Biochemist: The target is a bacterial YdhG-like domain-containing protein, and the starting design is a 64-residue minibinder.

Target sequence: MWTCPKCGRTFKHENQSHYCGEVHTIKEYIETFDEEQRAYLSEVYDILKSVLPDTTEKISWRMPTFYKHHNLIHFAGFKKHIGLYPGADGVAAFASQCEEKGFKYSKGAIQIPYQKPLPKAFIMDLAKWCLENYQ

Starting binder: QQKIIEEFKKAFKKMYKKTKGGGFWDAFEEVFVIVTSVESKLNPKELEELEALFQEVMNIVEDQ

Folding the sequences together gives this model.
Amino acid sequence: MWTCPKCGRTFKHENQSHYCGEVHTIKEYIETFDEEQRAYLSEVYDILKSVLPDTTEKISWRMPTFYKHHNLIHFAGFKKHIGLYPGADGVAAFASQCEEKGFKYSKGAIQIPYQKPLPKAFIMDLAKWCLENYQ
Amino acid sequence: QQKIIEEFKKAFKKMYKKTKGGGFWDAFEEVFVIVTSVESKLNPKELEELEALFQEVMNIVEDQ
Repeated sequence: MWTCPKCGRTFKHENQSHYCGEVHTIKEYIETFDEEQRAYLSEVYDILKSVLPDTTEKISWRMPTFYKHHNLIHFAGFKKHIGLYPGADGVAAFASQCEEKGFKYSKGAIQIPYQKPLPKAFIMDLAKWCLENYQ
Repeated sequence: QQKIIEEFKKAFKKMYKKTKGGGFWDAFEEVFVIVTSVESKLNPKELEELEALFQEVMNIVEDQ
């Protein structure tokens, strides 16, 4: 039995991974990660914010989300990659680019390995597509 | 819609055993794929039901 010293929740295993604390904003979400992951996630956030200025930021599915009339795009941090979630139509529209760049993808998700530099143009184009197509 | 919820439950059962320190979110990546692949196709009532199920599943896993 282990109680997380940050959030006070109790788990079976010592240092069990969990959704820790109260996360209401994208910045709060990013702060739950270690320093290296925070840097990558902050860069993704800045890129998305730059092309989605008139959108609402929120947490949906426990993930950072940009919203305008509908959820436009989500992103999340994983151990070895960033997940981008532009919806099934967004993935379908960008599947060829994913193949060219070597990004794994599935019906609703694109995986971008942590790398320097992040593929800024790809992320921007994907987000713009979501904004234009989810009216 | 009911089939989507059943796919969600199956993916969750596969993920139960994978929660460890540092790997929690990777264990649930398939769940995120499912919800984000269908959310735009659900009416508001169906979306509310999926959101409630998602929260229930996350609570169960976090109690492990």

Where does the binder sit?

Structural biologist: Its second and third helices lie against target strands and loops bearing aromatic residues, including Tyr19, Trp61, Phe78 and Tyr85, and basic ones, including Arg9, Arg62 and Lys107. All structures and effects here are computed by comparing predicted complexes, not measured.

Biochemist: What does Gly23His + Glu62Met do to the binder?

Structural biologist: Predicted affinity is essentially unchanged, so the starting design stays. His23, like the loop glycine, finds no stable partner. Met62 gives up salt bridges to target Arg9 and Arg62 but rests against Arg9, Tyr19 and Cys20, which may compensate.

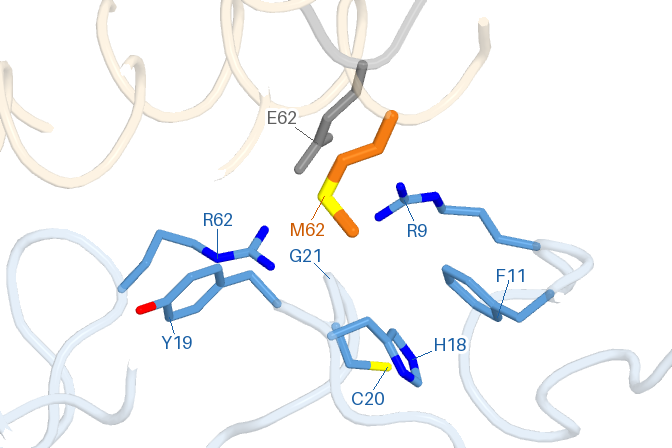
Glu62Met near target Arg9, Tyr19, Cys20 and Arg62, with the old side chain gray, the new one orange and target residues blue. Only one of the repeated predictions is pictured each time, with dashes for its possible hydrogen bonds; only those that persist from model to model count as bonds in the text.

Biochemist: And Leu50Trp + Gln64Asn?

Structural biologist: Again predicted affinity holds level, and neither mutation is kept. Tryptophan covers target Trp61 as leucine does, apparently gaining little from its size. The terminal residue loses only a faint contact with target Gln16.

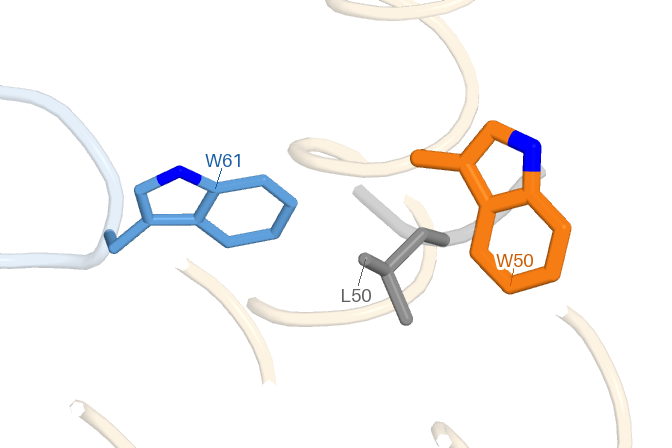
Leu50Trp beside target Trp61.

Biochemist: What about Phe32Leu + Leu47Phe?

Structural biologist: Predicted affinity increases greatly, making this the best design so far. On helix 2, Leu32 trades target Phe78 for Trp61 while retaining Met63 and Tyr85. On helix 3, Phe47 takes over leucine's contact with that same tryptophan. They may enclose its indole ring more snugly, though their contributions cannot be separated.

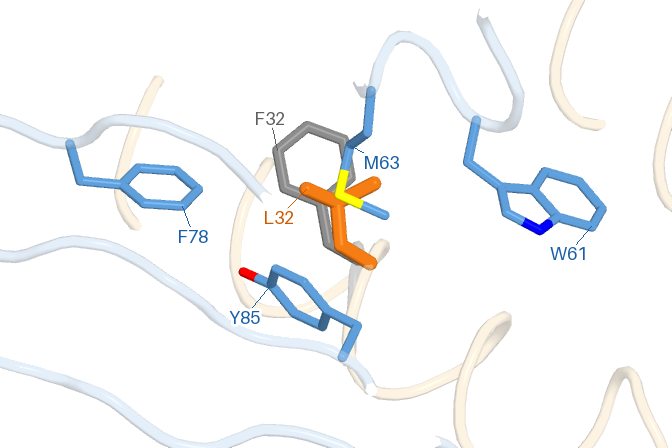
Phe32Leu among target Trp61, Met63, Phe78 and Tyr85.

Biochemist: Building on that, how does Leu50Arg + Glu62Asn fare?

Structural biologist: It decreases predicted affinity. Arg50 hardly reaches target Trp61, and neutral Asn62 loses the salt bridges to target Arg9 and Arg62. Either lost packing or lost charge pairing could be responsible.

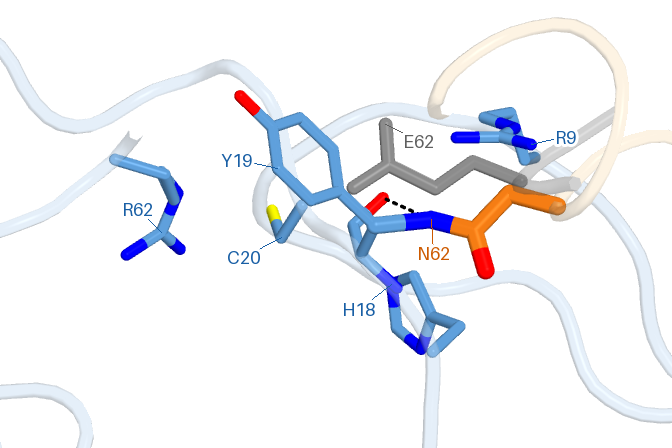
Glu62Asn near target Arg9, Tyr19 and Arg62.

Biochemist: Glu29Asp + Leu32Lys?

Structural biologist: Predicted affinity decreases sharply. Asp29, one carbon shorter, loses the hydrogen bonds to target His81 and Gln111. Lys32 retains target Met63 but not Trp61 or Tyr85, and its charge probably suits that nonpolar patch poorly.

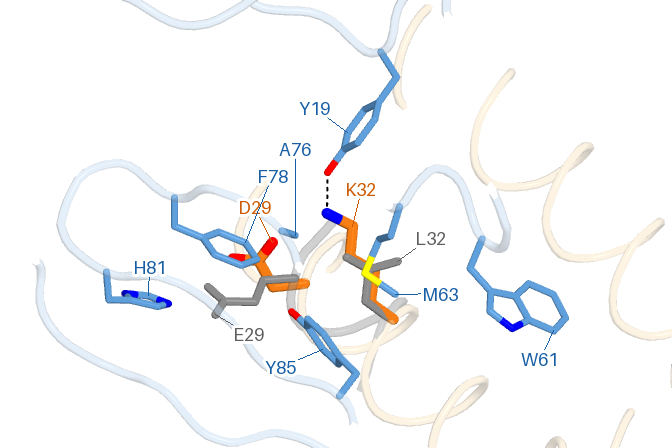
Glu29Asp + Leu32Lys with target Trp61, Met63, Phe78, His81 and Tyr85.

Biochemist: What happens with Glu39Ile + Leu50Glu?

Structural biologist: There is a large decrease in predicted affinity. Glu39 hydrogen-bonds to target Trp61, Asn71 and His74, whereas isoleucine only leans on the tryptophan. Glu50 also surrenders most of leucine's contact with that ring, so both polar and nonpolar interactions suffer.

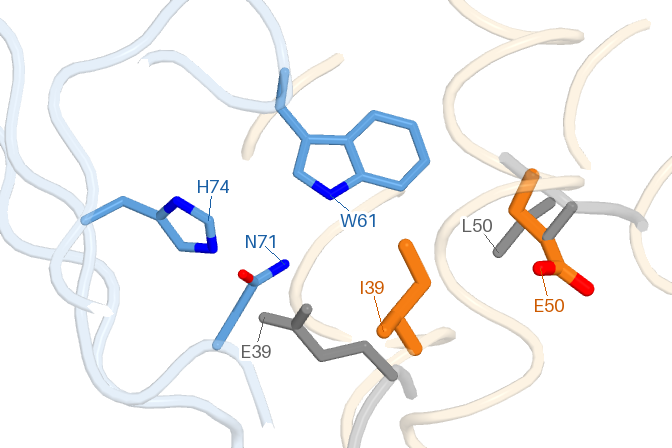
Glu39Ile + Leu50Glu with target Trp61, Asn71 and His74.

Biochemist: And Lys20Leu + Val33Trp?

Structural biologist: Predicted affinity decreases. Leu20 removes a positive charge near target Lys12, and Trp33 presses against target Ser106 and Ala109, which valine only grazes. Both look helpful, so these contacts don't explain the result, although binder Trp25 does lose target Tyr19.

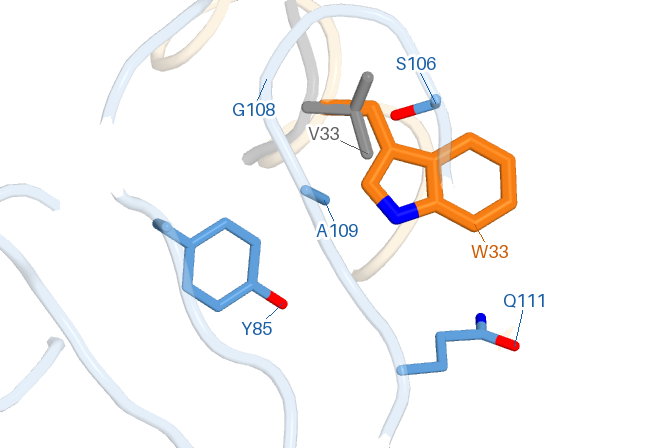
Val33Trp near target Ser106, Gly108 and Ala109.

Biochemist: How about Glu39Asp + Glu62Met?

Structural biologist: This variant decreases predicted affinity steeply. Asp39 keeps all three hydrogen-bond partners, but the binder shifts and its Leu32 leaves target Trp61. Met62 exchanges the salt bridges for contact with target His18. Since Met62 is tolerated in the earlier variant, I suspect the shorter acid pulls the binder out of position.

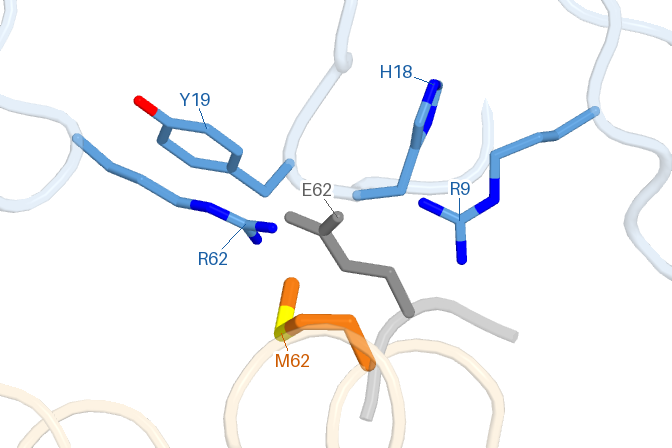
Glu62Met with target Arg9, His18, Tyr19 and Arg62.

Biochemist: Glu29Trp + Thr36Trp?

Structural biologist: Predicted affinity decreases greatly. No reliable binding arrangement emerges, so the new contacts are unknown. Tryptophan cannot mimic Glu29's carboxylate, and two bulky rings may not fit beside target Phe78 and Tyr85.

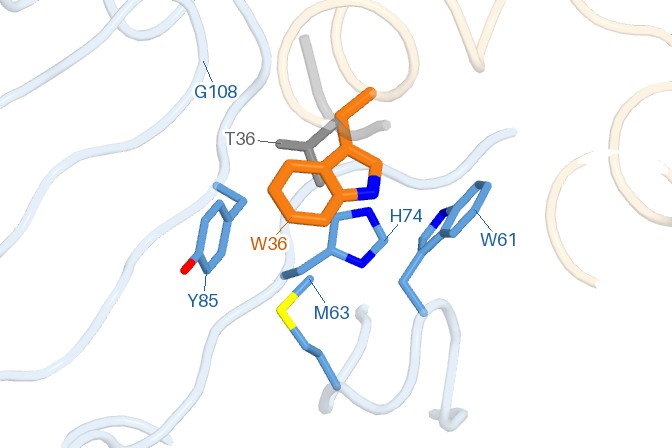
Thr36Trp with target Trp61, Met63, His74 and Tyr85.

Biochemist: What does Leu50Gly + Phe54Ile do?

Structural biologist: It brings a decrease in predicted affinity. Lacking a side chain, Gly50 scarcely meets target Trp61. Ile54 keeps that tryptophan but loses phenylalanine's contact with target Arg62. Helix 3 probably covers this patch less well.

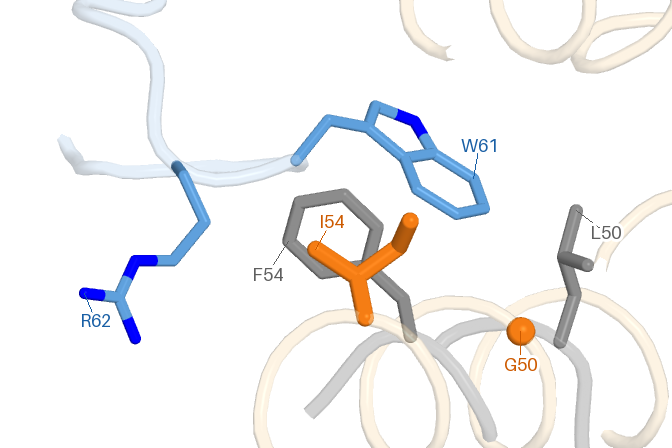
Leu50Gly + Phe54Ile beside target Trp61 and Arg62.

Biochemist: And Glu29Asp + Glu51Gln?

Structural biologist: Predicted affinity decreases here. Gln51 still lies against target Trp61, while Asp29 swaps hydrogen bonds with target His81 and Gln111 for one with Tyr85. That suggests glutamate's reach matters beyond its charge.

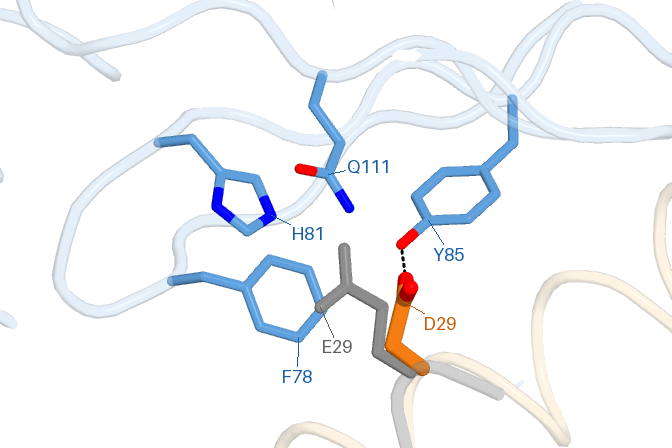
Glu29Asp among target Phe78, His81, Tyr85 and Gln111.

Biochemist: Trp25Glu + Leu32Lys?

Structural biologist: The pair decreases predicted affinity. Position 25 abandons target His18 and Tyr19 for Phe78 and Lys79, hydrogen-bonding to the latter's backbone. Lys32 again misses target Trp61. The new contacts apparently cannot replace packing against those rings.

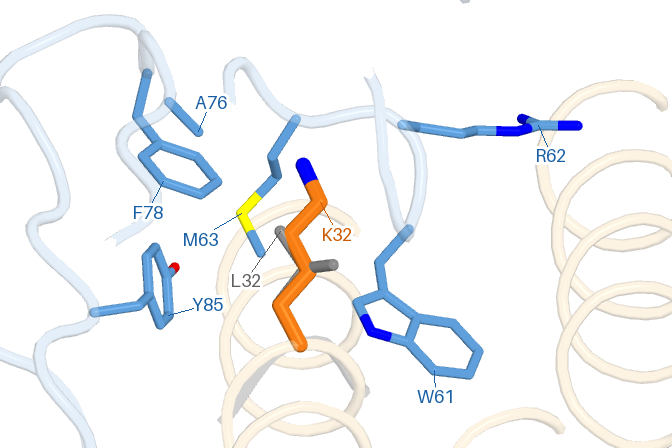
Leu32Lys near target Trp61, Met63 and Tyr85.

Biochemist: What about Glu29Asp + Thr36Ile?

Structural biologist: The decrease in predicted affinity is large. Ile36 adds target Trp61, Met63, His74 and Gly108 to threonine's Tyr85 contact, yet binder Leu32 loses that tryptophan, perhaps through crowding. Asp29 again lacks glutamate's hydrogen bonds. More contacts at one position need not make a better interface.

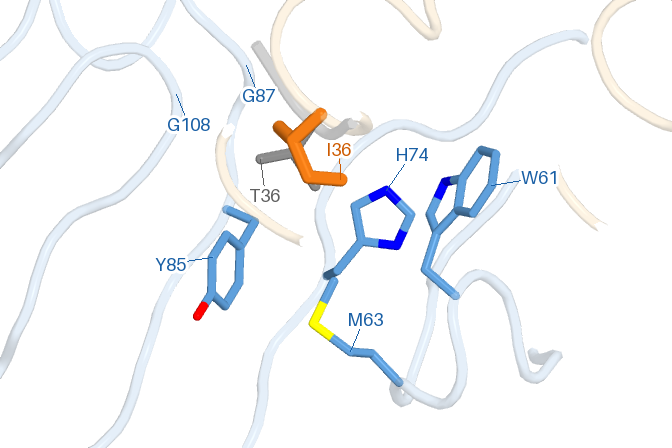
Thr36Ile among target Trp61, Met63, His74, Tyr85 and Gly108.

Biochemist: How does Glu29Pro + Leu50Gln fare?

Structural biologist: Predicted affinity decreases. Pro29 loses the bonds to target His81 and Gln111, only skims Phe78, and may strain helix 2. Polar Gln50 retains little of leucine's contact with target Trp61.

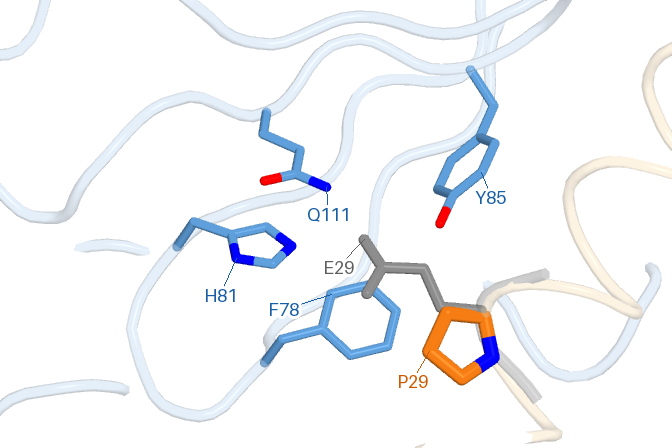
Glu29Pro near target Phe78, His81 and Gln111.

Biochemist: Phe54Leu + Glu62Val?

Structural biologist: That decreases predicted affinity too. Leu54 preserves contact with target Trp61 and Arg62, but Val62 loses both salt bridges and target Tyr19. Binder Asp63 also loses its bridge to target Arg9. Valine may be too short to offer methionine's substitute packing.

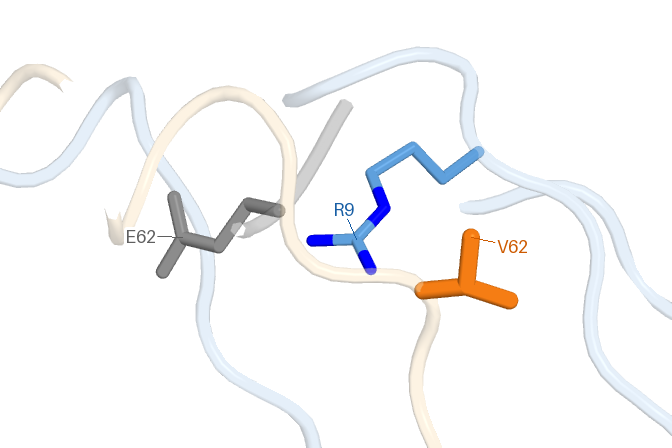
Glu62Val near target Arg9, with the old binder superimposed on the new pose.

Biochemist: And Leu32Phe + Val33Ala?

Structural biologist: Predicted affinity decreases. Restoring phenylalanine turns position 32 from target Trp61 back to Phe78, while position 33 stays marginal. This supports leucine at 32, although Val33Ala may contribute.

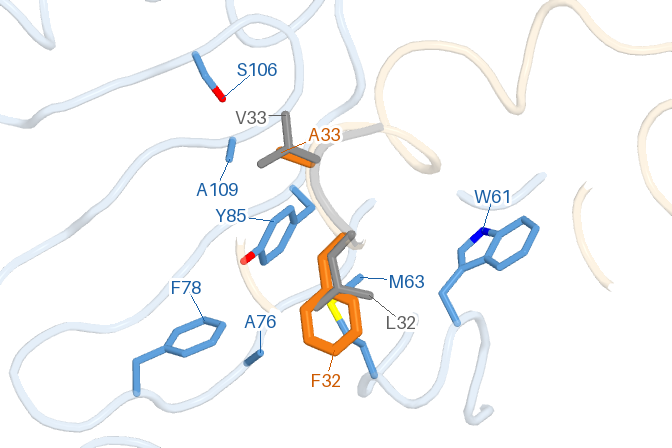
Leu32Phe + Val33Ala with target Trp61, Met63, Phe78, Tyr85 and Ser106.

Biochemist: What happens with Ser37Ala + Gln55Asn?

Structural biologist: Predicted affinity increases, and this becomes the best design so far. Ala37 keeps serine's contact with target Lys107 and may steady the helix. Asn55 hydrogen-bonds to target Arg62, which glutamine only brushes. Either could help. Nearby, binder Val61 gains a backbone hydrogen bond to target Gln16, while binder Glu62 and Asp63 lose bonds to target Arg9.

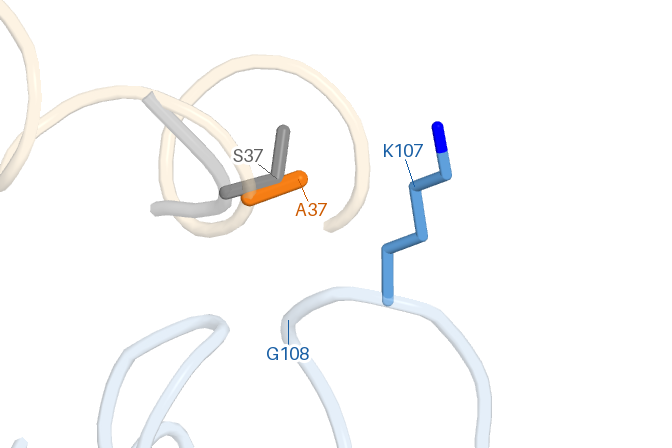
Ser37Ala beside target Lys107 and Gly108.

Biochemist: From there, what does Phe28Lys + Val35Ala do?

Structural biologist: It decreases predicted affinity sharply. Lys28 loses phenylalanine's contact with target Tyr19, and binder Lys20, Phe24 and Trp25 lose target His13, Ser17 and His18, respectively. Ala35 still meets target Trp61, with less surface to offer. Phe28 may brace that stretch against the target loop, but either mutation could contribute.

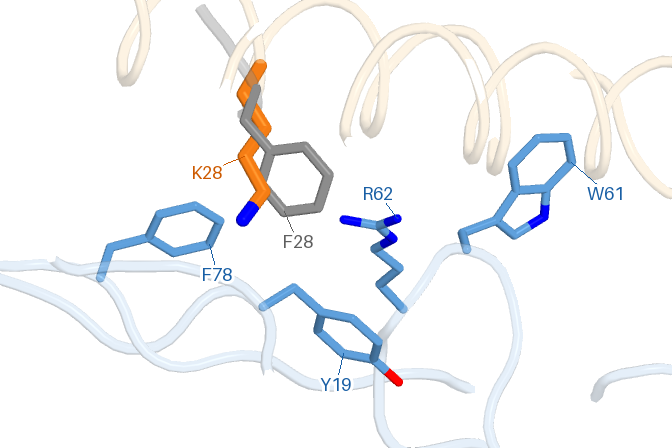
Phe28Lys with target Tyr19, Trp61, Arg62 and Phe78.

Biochemist: Which design is best overall?

Structural biologist: The one carrying Phe32Leu + Ser37Ala + Leu47Phe + Gln55Asn. Its predicted affinity is far above the starting design's, and its interface is modelled with confidence.

Final sequence: QQKIIEEFKKAFKKMYKKTKGGGFWDAFEEVLVIVTAVESKLNPKEFEELEALFNEVMNIVEDQ

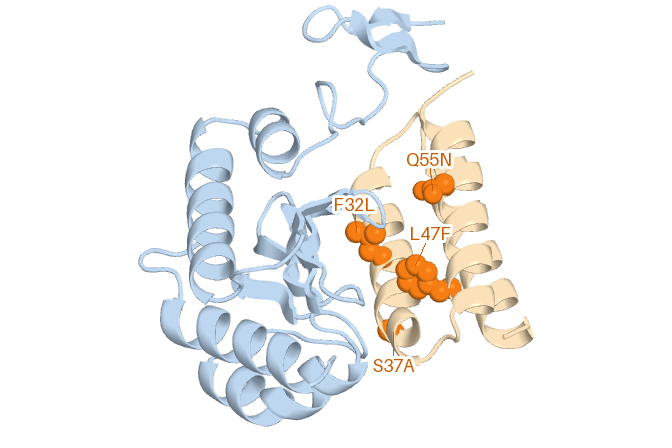
The final complex, with the target pale blue, the binder pale orange and side chains that differ from the start as orange spheres.

Biochemist: So what does this target want from a binder?

Structural biologist: The predictions favor a hydrophobic enclosure for target Trp61, built from binder Leu32, Val35, Phe47, Phe54 and leucine or tryptophan at 50, plus aromatics at 25 and 28 against target Tyr19. They favor glutamate at 29, reaching target His81 and Gln111, and at 39, reaching target Trp61, Asn71 and His74. Alanine at 37 and asparagine at 55 are favored together. Binder Glu62 pairs with target Arg62, though methionine is tolerated there in one setting.

Because the mutations come in pairs, individual preferences are inferred. With that caution, the predictions argue against shortening Glu29 or Glu39, putting charges at 25, 28 or 32, using glycine or polar residues at 50, and adding bulk at 33 or 36.